# Mutating a minibinder against a halobacterial FeoA protein

The target is a FeoA family protein from Halobacteria.

Target sequence: MGVTTSARRLSGVNAGQRVRIRTVPDDDVRAHLLRIGLLDGPVTCRSRISNGPVIVERNGTTVALGASVADRITVSSDAD

Starting binder sequence: MNNLEGFSDEVKMIIAMRMKLIKKMLKGVKIVDKEKFYEDAAENLLKLLKEKGIEVDEDAFLKHMTKVFKEEIEKLQKENEQ

Every structure and binding outcome below comes from computation rather than experiment.

## 1. R18Q/K36E

Predicted binding was essentially unchanged by R18Q/K36E, so the starting design remained the running best. In binder helix 1, Q18 lost arginine's hydrogen bonds to the backbone of target S50 and N51. In helix 2, E36 gained a salt bridge with target R72 but lay near the like-charged D26. Gains and losses may have cancelled.

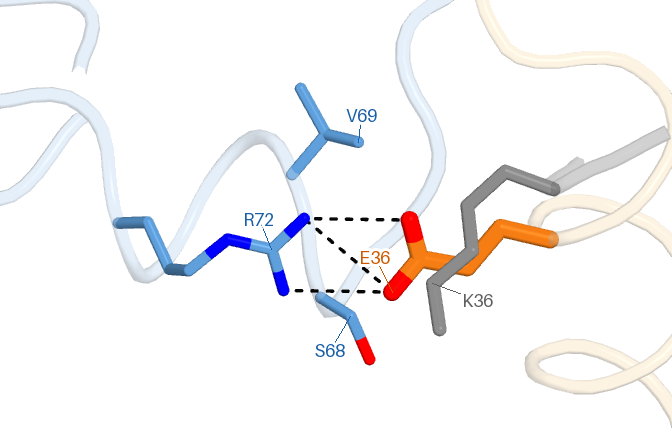
K36E beside target S68, V69 and R72, with the old side chain gray, the new one orange and target residues blue. Throughout, dashed lines are the polar contacts of just the one model drawn; the text goes by what most predictions agree on, which may be fewer bonds.

## 2. N44Q

N44Q was predicted to be tolerated, without displacing the running best. The longer amide in helix 2 still touched target N51 and reached A67, but gave up the hydrogen bond to the N51 backbone. That bond appeared dispensable.

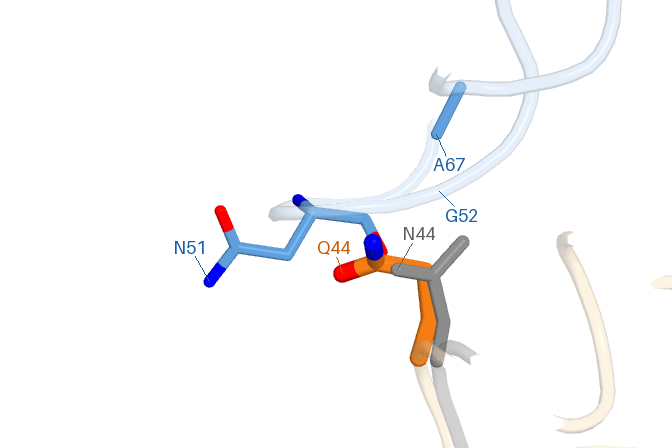
N44Q with target N51, G52 and A67.

## 3. F37L

F37L scored level with the running best and was not kept. Leucine retained the helix 2 contacts with target P53 and G66 while losing L65, suggesting that a smaller hydrophobic side chain could do much of the ring's work.

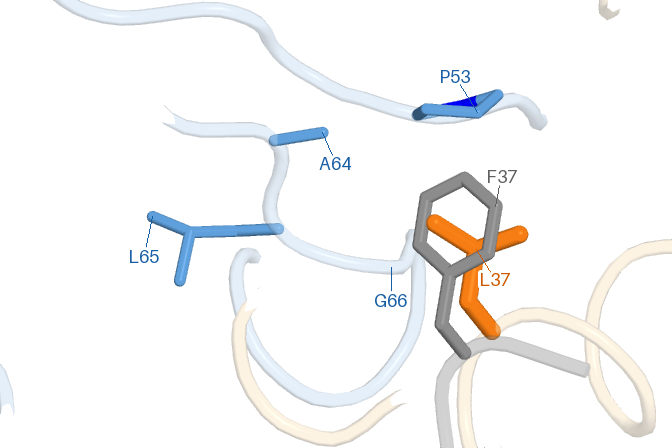
F37L with target P53, A64, L65 and G66.

## 4. K30E

Predicted affinity increased with K30E, which became the running best. This binder loop position kept its backbone hydrogen bonds with target strand residues T62 and A64, and glutamate added a hydrogen bond to target H32. Either that bond or the removal of lysine's positive charge could explain the gain.

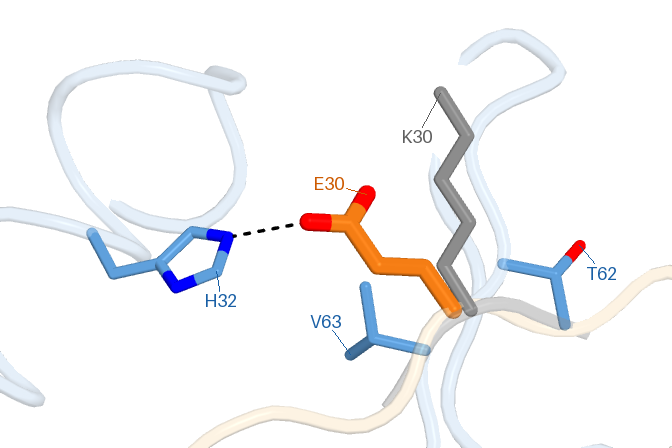
K30E with target H32, T62 and V63.

## 5. M25Y/D40T

M25Y/D40T was expected to hurt binding and was dropped. In helix 1, methionine had spread across target S47, R48, I49, P53 and I55, whereas the stiffer tyrosine missed R48 and P53. In helix 2, threonine lost aspartate's hydrogen bonds to the target A67 backbone and to S68, at the start of a helix where an acidic group is often favorable. Either mutation could have been responsible.

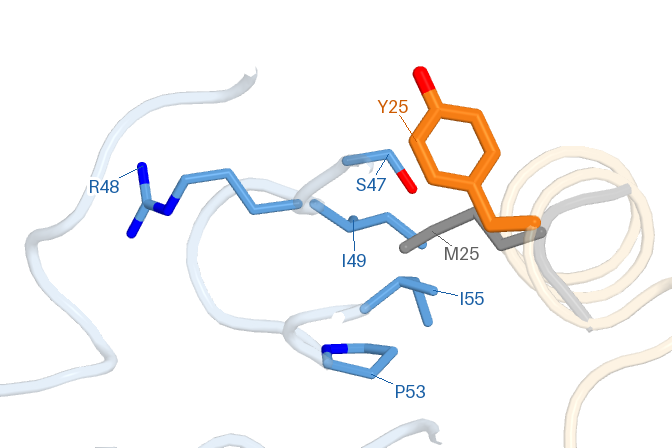
M25Y with target S47, R48, I49, P53 and I55.

## 6. I31A

I31A scored below the running best and was discarded. The loop isoleucine had only grazed target H32 and A64, yet shortening it cost neighboring binder E30 its hydrogen bonds to target H32 and T62. I31 probably helped hold the loop in shape.

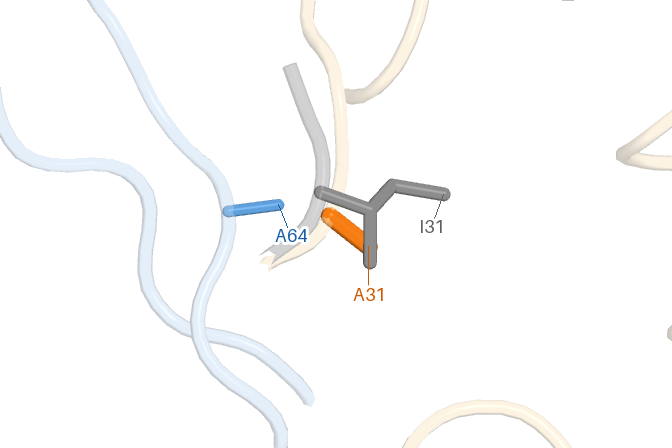
I31A with target A64.

## 7. R18Q/V32A

Predicted binding was reduced by R18Q/V32A, leaving the running best in place. Q18 again lost its hydrogen bonds to the target backbone. In the binder loop, A32 stayed bonded to the target A64 backbone but gave up valine's packing against V29, H32, V63 and L65. Binder E30 also lost its bond to target T62. Vacating the largely hydrophobic patch was a plausible cause, although V32A was not tested alone.

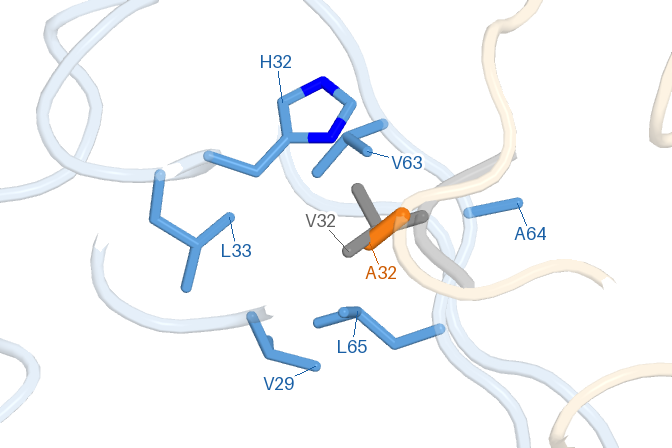
V32A with target V29, H32, L33, V63, A64 and L65.

## 8. N44G

With N44G, predicted affinity increased greatly, making this variant the running best. Glycine only brushed target N51 and lost the hydrogen bond to its backbone. Elsewhere, binder R18 settled against target I49, and binder E51 formed a hydrogen bond with target N51. Since glutamine had brought no benefit at position 44, removing the side chain may have given the target's S50–N51 loop room to fit better.

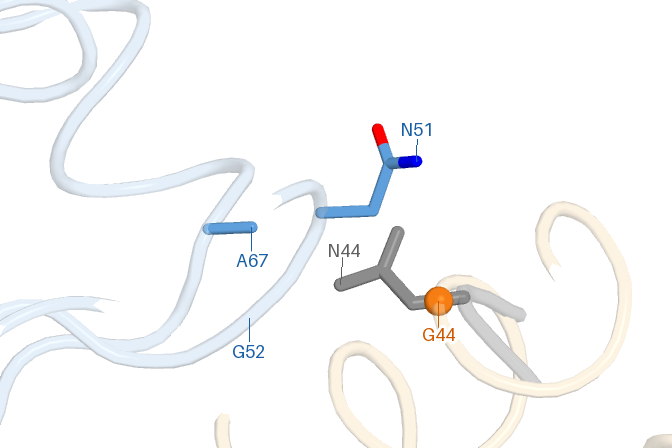
N44G with target N51, G52 and A67.

## 9. L26Y/E30M

L26Y/E30M was predicted to be severely damaging and was rejected. Tyrosine in helix 1 made fuller contact than leucine, against target P53, I55 and A64. M30 leaned against target I36 and V63 but lost the hydrogen bonds to H32 and T62, while binder R18 left target I49. The bulky ring may have pushed the binder out of position, though the two mutations' effects could not be separated.

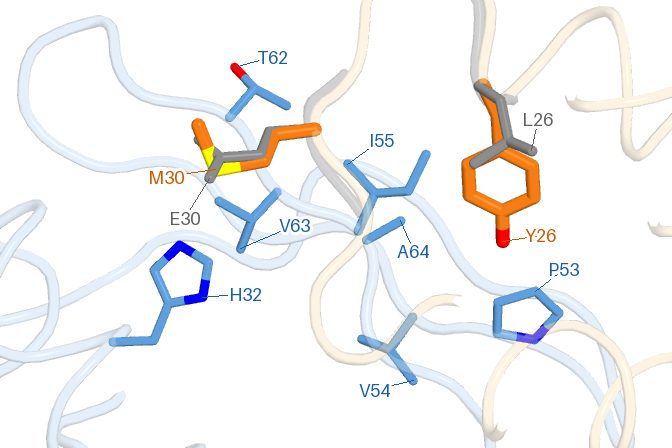
L26Y and E30M with target H32, P53, V54, I55, T62, V63 and A64.

## 10. V29A/A41N

V29A/A41N was predicted to be advantageous and became the running best. The binder's loop valine had rested against target I55, T62, V63 and A64, and alanine kept only T62. In helix 2, N41 lightly touched target P53, where alanine had made no lasting contact. These contacts did not explain the gain, and neither mutation could be credited alone.

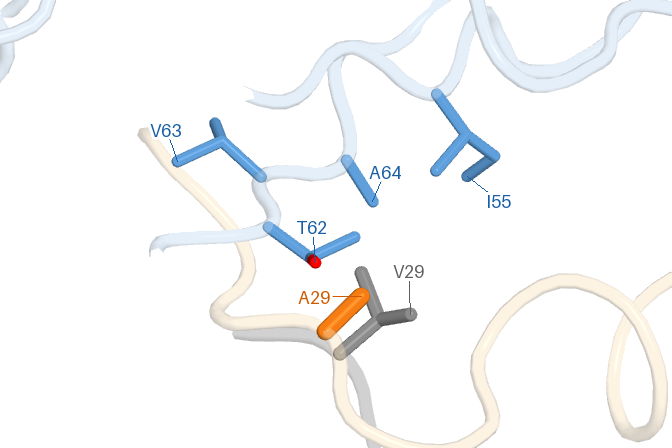
V29A with target I55, T62, V63 and A64.

## 11. K36L/Q77K

K36L/Q77K left predicted affinity about the same and was not carried forward. Leucine replaced lysine's glancing contacts with target S68, V69 and R72 by packing against V69. Position 77, in binder helix 3, had no persistent target contact with either side chain. The added hydrophobic contact apparently offered little.

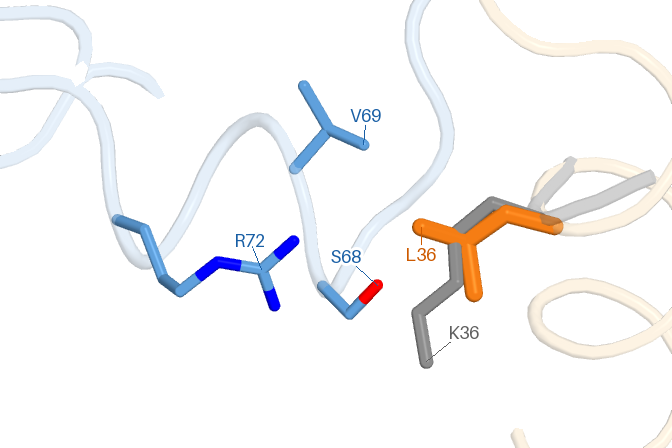
K36L with target S68, V69 and R72.

## 12. R18I/D40K

Predicted affinity decreased sharply with R18I/D40K, and the running best stood. Isoleucine could not replace arginine's hydrogen bonds to target S50 and N51, and only skimmed I49. Lysine touched target S68 but lost all of aspartate's hydrogen bonds, placing a positive charge near the helix start. Losing both polar anchors probably explained the drop, with each one's share unknown.

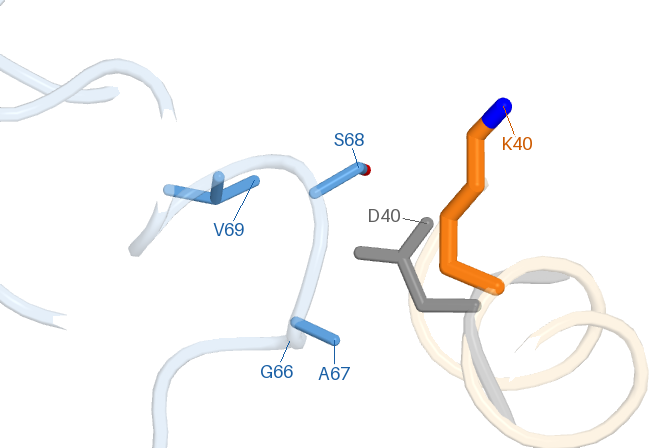
D40K with target G66, A67, S68 and V69.

## 13. N3G/E30I

N3G/E30I scored about the same as the running best and was set aside. Binder position 3 made no regular contact before or after. Like glutamate in the running best, I30 touched target I36 and kept the backbone bonds with T62 and A64. It lost the hydrogen bond to target H32, which suggested that this bond was not essential.

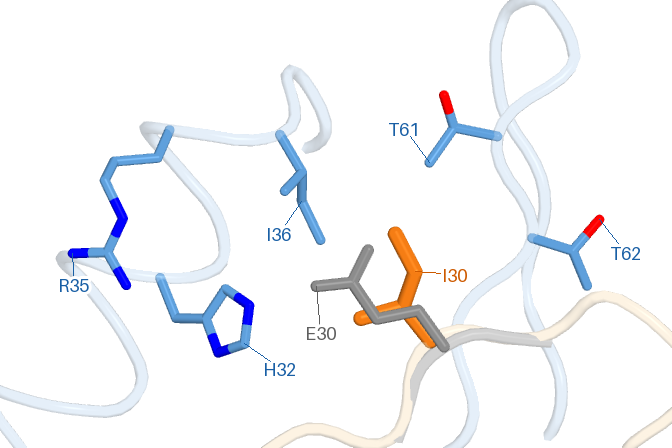
E30I with target H32, R35, I36, T61 and T62.

## 14. E43K

The charge reversal E43K was predicted to be tolerated, and the running best was retained. Although it lay in helix 2 near interface positions, neither side chain consistently reached the target.

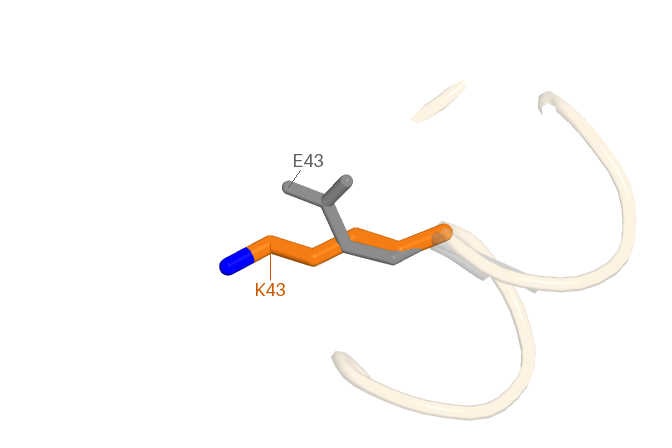
E43K, with no target residue close enough to be drawn.

## 15. E55K

For E55K, predicted binding was unchanged, so it was not adopted. Neither glutamate nor lysine at this binder loop position engaged the target, which probably made the charge unimportant.

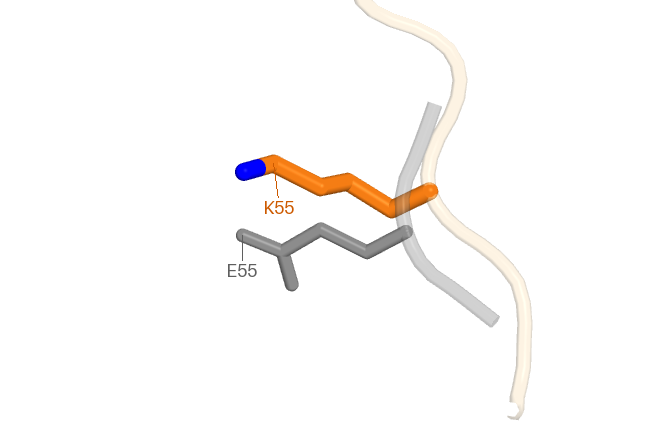
E55K, with no target residue near enough to show.

## 16. E30L/F37T

E30L/F37T was expected to hurt binding and was not kept. L30 preserved the same contacts as I30 had. T37 gained a hydrogen bond to the target G66 backbone but lost phenylalanine's packing against P53, A64 and L65, and binder V32 lost contact with target V63. Given the earlier tolerance of I30 and L37, the small polar threonine was the likelier cause, though it was not isolated.

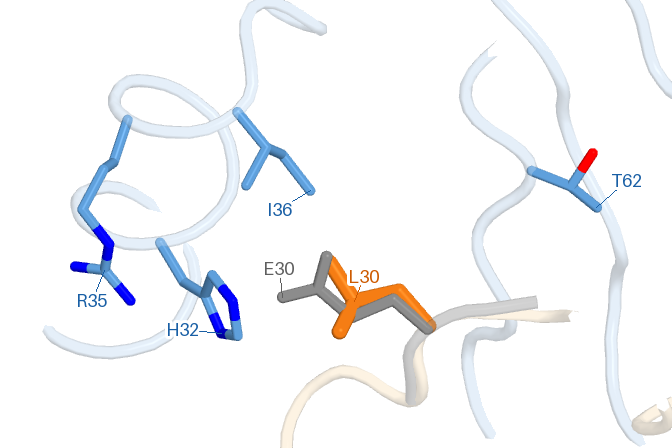
E30L with target H32, R35, I36 and T62.

## The final design and what the predictions favor

The best design was variant 10, carrying V29A/K30E/A41N/N44G. It scored far above the starting design, and its interface was predicted with confidence.

Final binder sequence: MNNLEGFSDEVKMIIAMRMKLIKKMLKGAEIVDKEKFYEDNAEGLLKLLKEKGIEVDEDAFLKHMTKVFKEEIEKLQKENEQ

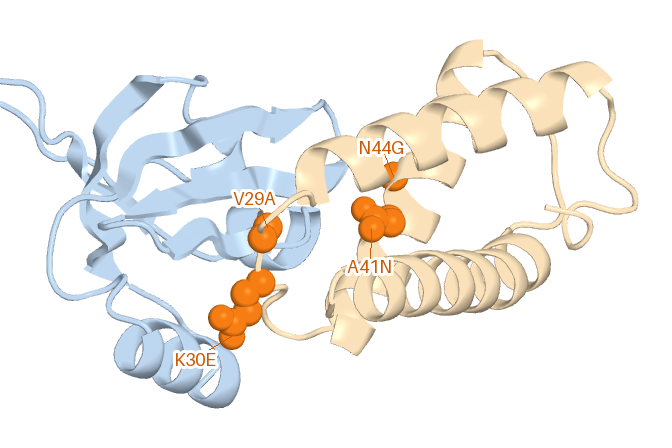
The final complex, with the target pale blue, the binder pale orange and side chains that differ from the start as orange spheres.

The predictions favor a binder loop whose positions 30 and 32 pair, backbone to backbone, with the target's T62–A64 strand. Glutamate suits position 30 better than lysine, and isoleucine also appears acceptable. I31 seems to support this loop, while V32 fills the patch around target V29, V63 and L65.

On the helices, they favor flexible, hydrophobic M25 over target I49, P53 and I55, and phenylalanine or leucine at position 37 against target P53. R18 and D40 supply hydrogen bonds to target S50–N51 and A67–S68, respectively, although the evidence for R18, M25, V32 and D40 comes from paired mutations. Glycine at position 44, beside target N51, gave the largest predicted gain, and A29 with N41 is favored as a pair.

The changes to avoid are shortening I31 and, less certainly, shrinking V32, replacing D40, or placing tyrosine at 25 or 26 or threonine at 37. Changing charges away from the interface is expected to do little.